# Designing a minibinder against the proteic killer suppression protein

The target is the proteic killer suppression protein from Chitinophagaceae.

Target sequence: MEIVFKNQELEDIFRTGKETGKPRYGQVIVKAFVKTVIILKRAPNTMLLTKLRSLHFEALKHDLKGYHSVRVNDQYRLVFKVVKKGLKVRIMVETIEIYSLEDYH

Starting binder sequence: DIRRIRRRLRRELRRVYGRSRRVVRRFLESLFREVAGVDASEVVDELVYYVMDDEEELFDIVAVLIEGELEAQ

The structures are computed models, and the effects on binding are estimates that no experiment has tested.

## The contact face of helices 3 and 4

The first step, F32I/Y50F/G68A, ranks far worse than the starting design, which remains the parent sequence. In the parent, binder Y50 on helix 3 lies against target V34, K35 and I38, while G68 on helix 4 only grazes target P44 and L48. Binder F32, on helix 2, makes no consistent contact. The variant cannot be placed reliably on the target, so there are no new contacts to read. The lost hydroxyl, the added methyl or a change in the binder's own packing could each be responsible.

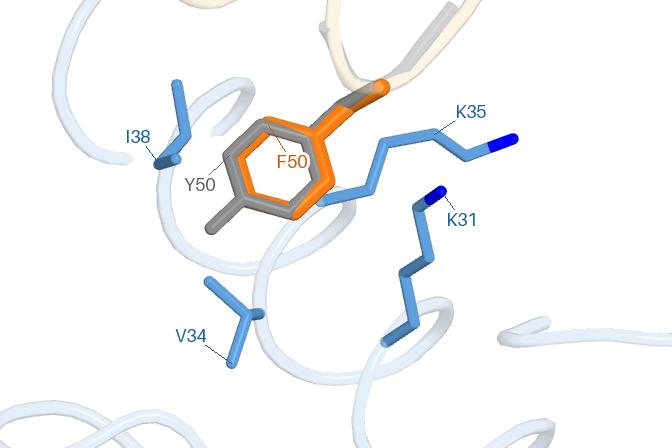
Y50F, overlaid on the parent's pose, is shown with target K31, V34, K35 and I38, the old side chain in gray, the new one in orange and target residues in blue. Throughout, dashed lines are the polar contacts of just the one model drawn; the discussion ignores those that don't recur across predictions.

V64F/E67K also ranks far worse. Binder V64 sits against target L48 and L52, and E67 rests on the same L48 while forming a salt bridge with target K51. The variant has no dependable binding mode. A lysine would face that K51 with a like charge, and a phenyl ring may be too large for the valine's site.

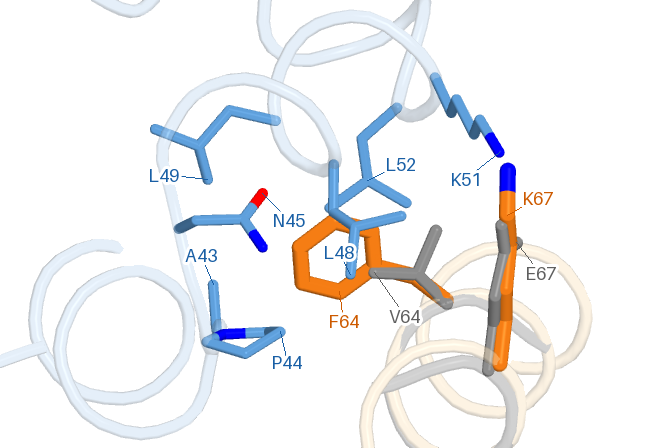
V64F/E67K is overlaid on the parent's pose near target P44, L48, K51 and L52.

With E57D/D60P, the design ranks worse. Binder E57 pairs with target K35, whereas D60 merely brushes target L52, and after the replacements the docking is uncertain. Aspartate shortens the reach of the charge. Proline, which lacks a backbone amide hydrogen, may also disturb helix 4, but the two effects cannot be separated here.

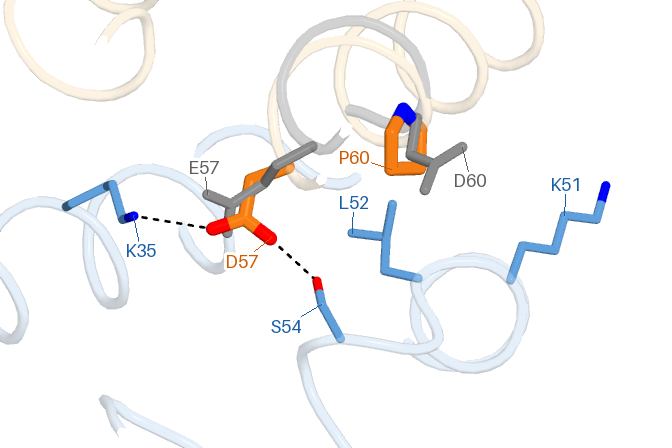
E57D/D60P is shown with target K35, K51, L52 and S54.

The next step, V51L/I61F, ranks far better and becomes the parent sequence. Where binder V51 reached only target K35, leucine extends to I39 as well. Binder F61 keeps the isoleucine's contacts with target I39 and L52 and adds R42 and A43. Farther along helix 4, V64 and L65 now both meet target P44.

Both replacements enlarge a hydrophobic side chain, and they converge on target I39. The likely explanation is that they cover this largely nonpolar patch more completely and seat helix 4 more snugly. Because they arrive together, the credit belongs to the pair.

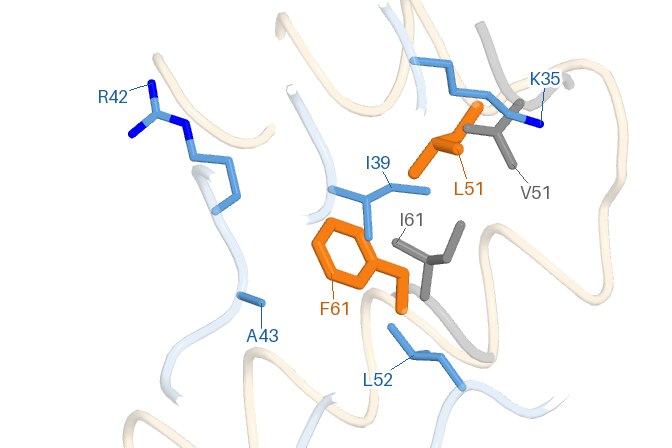
V51L/I61F is shown among target K35, I39, R42, A43 and L52.

Against this new parent, E42Q/F61L/V64I ranks far worse. Glutamine removes the charge that binder E42 pairs with target R42. Leucine gives up the broad ring of F61, and isoleucine adds bulk where V64 meets target P44, L48 and L52. No convincing complex emerges. Reduced coverage at binder position 61 is a plausible cause, though the other replacements may contribute.

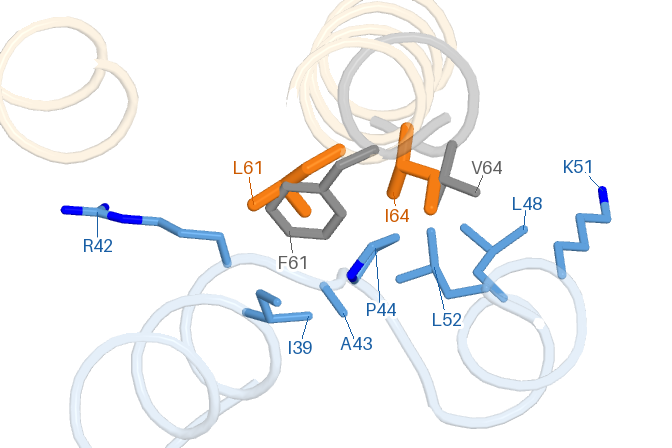
F61L/V64I is shown with target I39, R42, A43, P44, L48 and L52.

## Helix 3 and the charged rim

D45A/M52G ranks far worse too. Neither binder D45, in helix 3, nor M52, in the following loop, is in steady contact with the target, so the contacts do not explain why the variant loses a well-defined placement. One possibility is that glycine loosens the connection between the two helices that carry the interface.

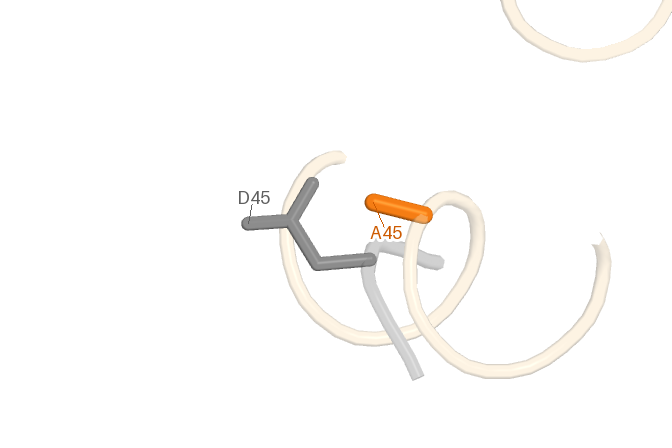
D45A is shown with no target residue near enough to draw.

The step E42Y/V43Y/E67V ranks far worse than the parent sequence. Binder E42 and V43 both engage target R42, the first by charge and the second by nonpolar contact, while binder E67 pairs with target K51. The model leaves the variant's position unresolved. It has lost acids facing separate basic sites, and the adjacent tyrosines may crowd the target arginine.

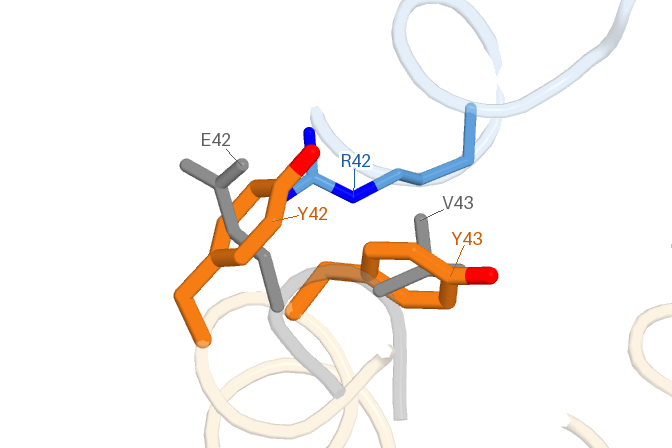
E42Y/V43Y is shown beside target R42.

V43E/E46Q likewise ranks far worse. In the parent, binder E46 lies along target I38 and forms salt bridges with K41 and R42, and binder V43 leans on that arginine. The replacements effectively move a negative charge back by one helical turn, and no reliable docking results. Since the net charge is unchanged, this suggests that the positions of the acid and the nonpolar group matter.

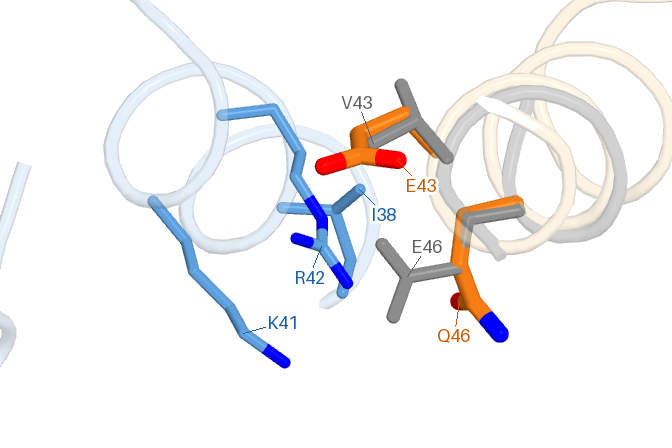
V43E/E46Q is overlaid on the parent's pose beside target I38, K41 and R42.

Y50F/E57D/G68S ranks worse, this time with an interface that can be read. Binder F50 keeps target V34 and I38 but loses the tyrosine's contact with K35. Binder D57 retains the salt bridge to that lysine and also lies against it, and binder D53 gains a salt bridge to it. S68 settles against target L48, which the glycine only grazed.

Meanwhile, binder V64 and L65 lose target P44, and E67 no longer rests on target L48. The extra pairing at target K35 apparently does not make up for looser packing along helix 4, although which replacement causes the loosening is unclear.

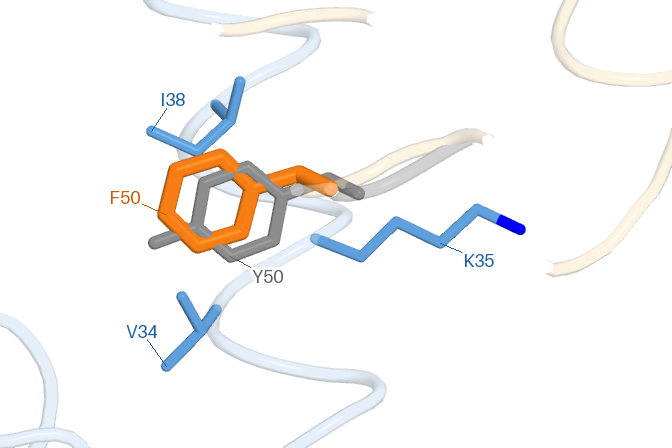
Y50F is shown against target V34, K35 and I38.

For E57A/L65R/E67D, the ranking is far worse. Alanine cannot make the salt bridge from binder E57 to target K35, and aspartate has less reach than E67 toward target K51. Arginine replaces a leucine that touches target P44, bringing a positive charge toward an already basic surface. Any of these could hurt, and the modeled complex is too uncertain to distinguish them.

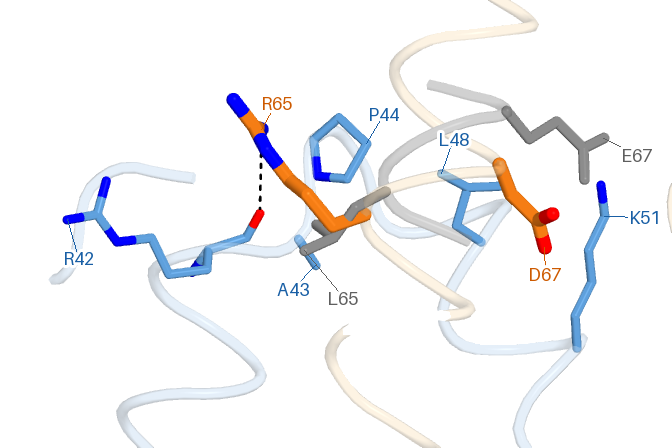
L65R/E67D is shown with target R42, A43, P44, L48 and K51.

E42R/L47I/A72R ranks better, and these replacements join V51L/I61F in the parent sequence. Binder E42 had a salt bridge with target R42, which the new arginine only skims. Binder positions 47 and 72 have no lasting target contact before or after.

The contacts therefore do not account for the gain, which might come from internal packing or helix stability. The step does show that this particular salt bridge can be given up, at least alongside the other two replacements. That makes the loss of binder E42 a less likely sole cause of the earlier setbacks involving E42Q and E42Y.

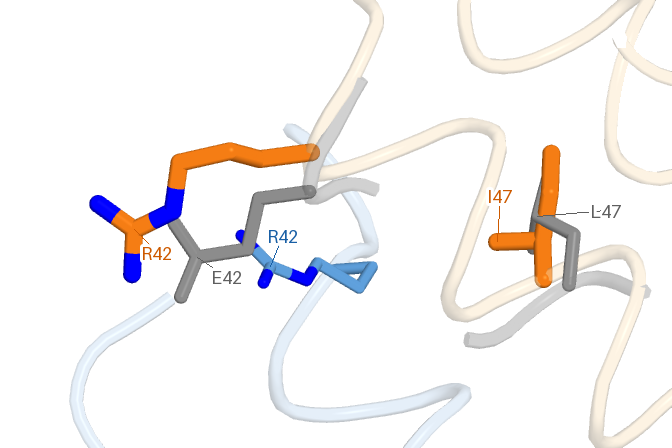
E42R/L47I on the binder is shown with the target's R42.

## The hydrophobic patch and its flanking acids

F61V/E67W ranks far worse than the updated parent. Binder F61 spans target I39, R42, A43 and L52, a surface that valine is probably too short to cover. Tryptophan in place of binder E67 could in principle lie on target L48, but it offers no negative charge to K51. With no trustworthy placement for the variant, both explanations stay open.

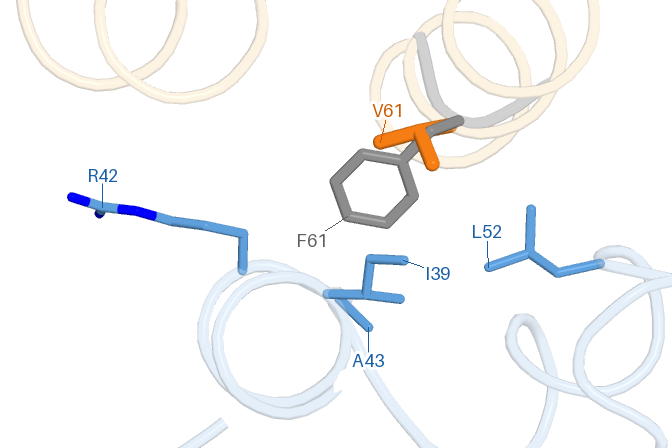
F61V is overlaid on the parent's pose among target I39, R42, A43 and L52.

The pair E46Q/V64F also ranks far worse. Glutamine keeps roughly the shape of binder E46 but cannot form its salt bridges with target K41 and R42. Phenylalanine puts a large ring where V64 fits against target P44, L48 and L52. The binding mode again becomes uncertain. Each replacement has appeared in an earlier step that ranked far worse, but neither has been tried alone.

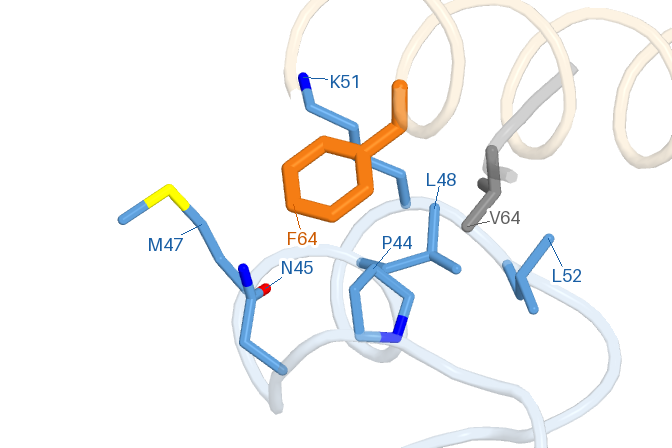
V64F is shown near target P44, N45, M47, L48, K51 and L52.

With V43E/Y50F, the design ranks worse, although its contacts change little. Binder E43 lies against target R42 as the valine did, without gaining a salt bridge, and F50 keeps the tyrosine's contacts with target V34, K35 and I38. The new feature is that the binder's R42 comes close to the target's R42. Repulsion between them may contribute, as may the missing hydroxyl or the more polar side chain at binder position 43.

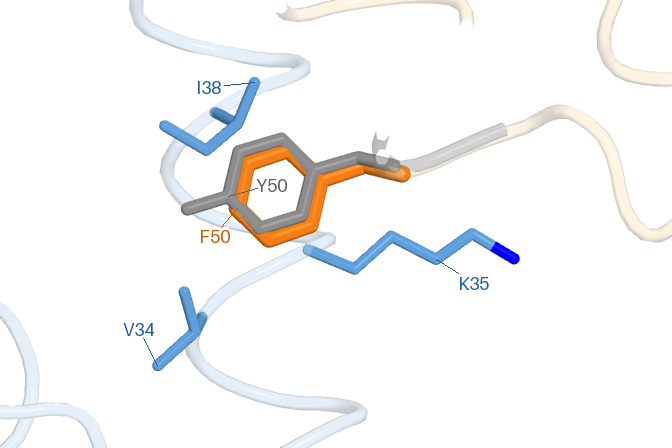
Y50F is shown alongside target V34, K35 and I38.

E46V/I47Q/V64F ranks far worse and yields no clear arrangement on the target. Valine might preserve the nonpolar contact of binder E46 with target I38, but not its pairing with K41 and R42. Glutamine makes binder position 47 polar, which could disturb the fold. The ring at binder position 64 again raises the possibility of crowding near target L48 and L52.

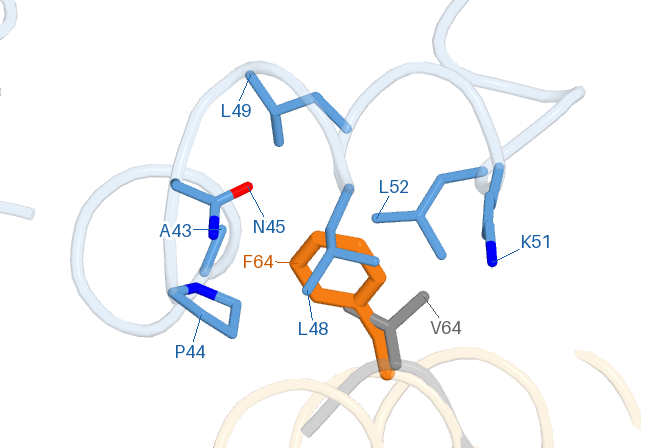
V64F is overlaid on the parent's pose near target A43, P44, L48, L49 and L52.

## The edges of the interface and beyond

Introducing E57W/E67Y makes the design rank far worse. These binder glutamates lie toward opposite ends of helix 4 and pair with target K35 and K51, respectively. Aromatic rings can interact favorably with lysine, but here the model finds no secure docking. The inference is that these sites favor charge pairing over added ring surface.

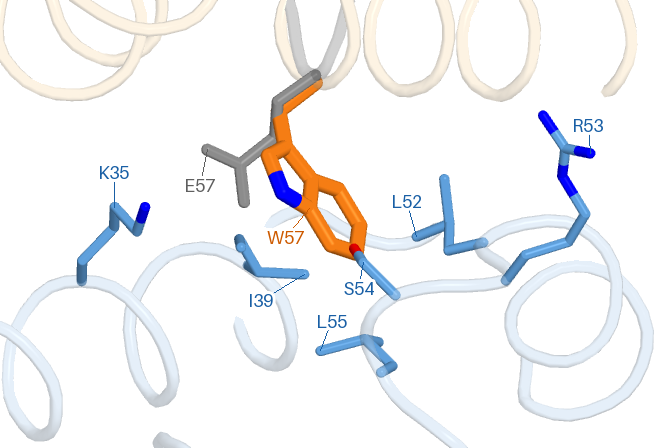
E57W is overlaid on the parent's pose with target K35, I39, L52, R53, S54 and L55.

E46D/Y50R/E71D ranks far worse as well. Aspartate keeps the charge of binder E46 but may not span target I38, K41 and R42. Arginine replaces the ring of binder Y50 with a positive group beside target K35 and the nonpolar V34 and I38. Binder E71 has only glancing contact with target N45 and L48, so it seems a less likely cause, but the variant's placement is too doubtful to check.

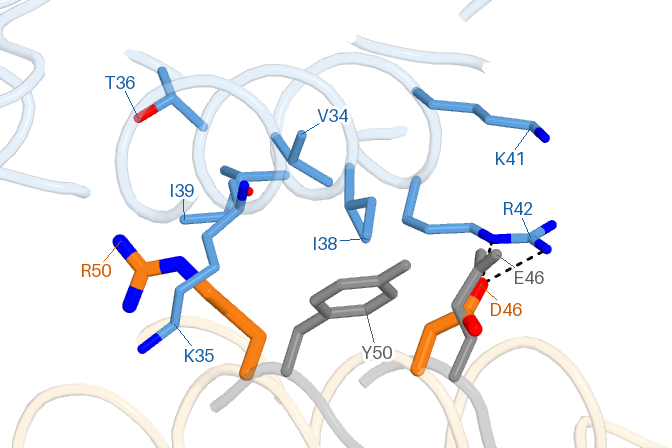
E46D/Y50R is shown with target V34, K35, I38, K41 and R42.

E29R/E69Y ranks about the same as the parent sequence and is not carried forward. Neither binder position, 29 on helix 2 or 69 on helix 4, engages the target steadily before or after. The salt bridge from binder E46 to target K41 disappears with no evident cost, which suggests that this part of the glutamate's role is dispensable.

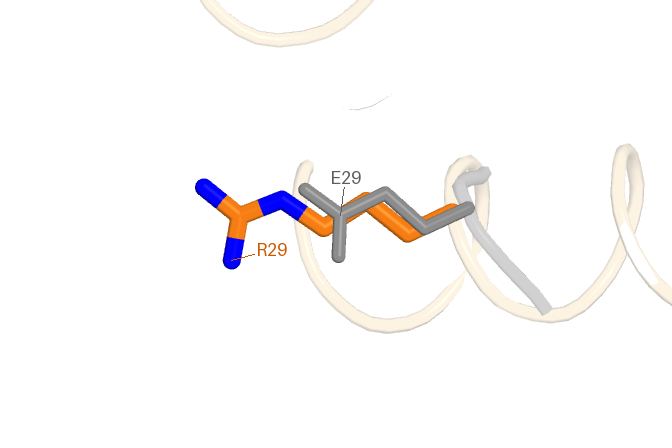
E29R is shown with no target residue within drawing distance.

## What the target surface favors

The best design overall carries E42R/L47I/V51L/I61F/A72R. It ranks far better than the start, and its interface is predicted with confidence.

Final binder sequence: DIRRIRRRLRRELRRVYGRSRRVVRRFLESLFREVAGVDASRVVDEIVYYLMDDEEELFDFVAVLIEGELERQ

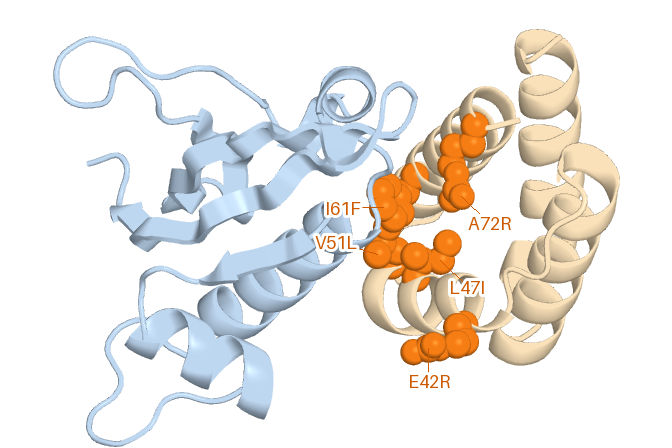
The whole final complex is shown with the target in pale blue, the binder in pale orange and the side chains that differ from the start as orange spheres.

The predictions favor a hydrophobic center on binder helices 3 and 4, flanked by well-placed acids. At the center, binder L51 reaches target K35 and I39, and the ring of F61 covers target I39, R42, A43 and L52. This pair brings the largest predicted gain. Around it, the models prefer tyrosine at binder position 50 against target V34, K35 and I38, and a compact valine at 64 against target P44, L48 and L52. Binder V43 and L65 supply nonpolar contacts to target R42 and P44, respectively.

At the rim, the favored side chain is glutamate: binder E46 for target R42 and K41, E57 for target K35, and E67 for target K51. An acid at binder position 42 is not required.

Designs rank worse when they shrink binder F61, enlarge V64, replace V43 or Y50, neutralize or shorten the rim glutamates, or put positive charge at positions 50, 65 or 67. Proline within helix 4 and glycine in the preceding loop also warrant caution. Every step combines replacements, so these preferences are inferred from combinations, and their effects on binding remain predictions.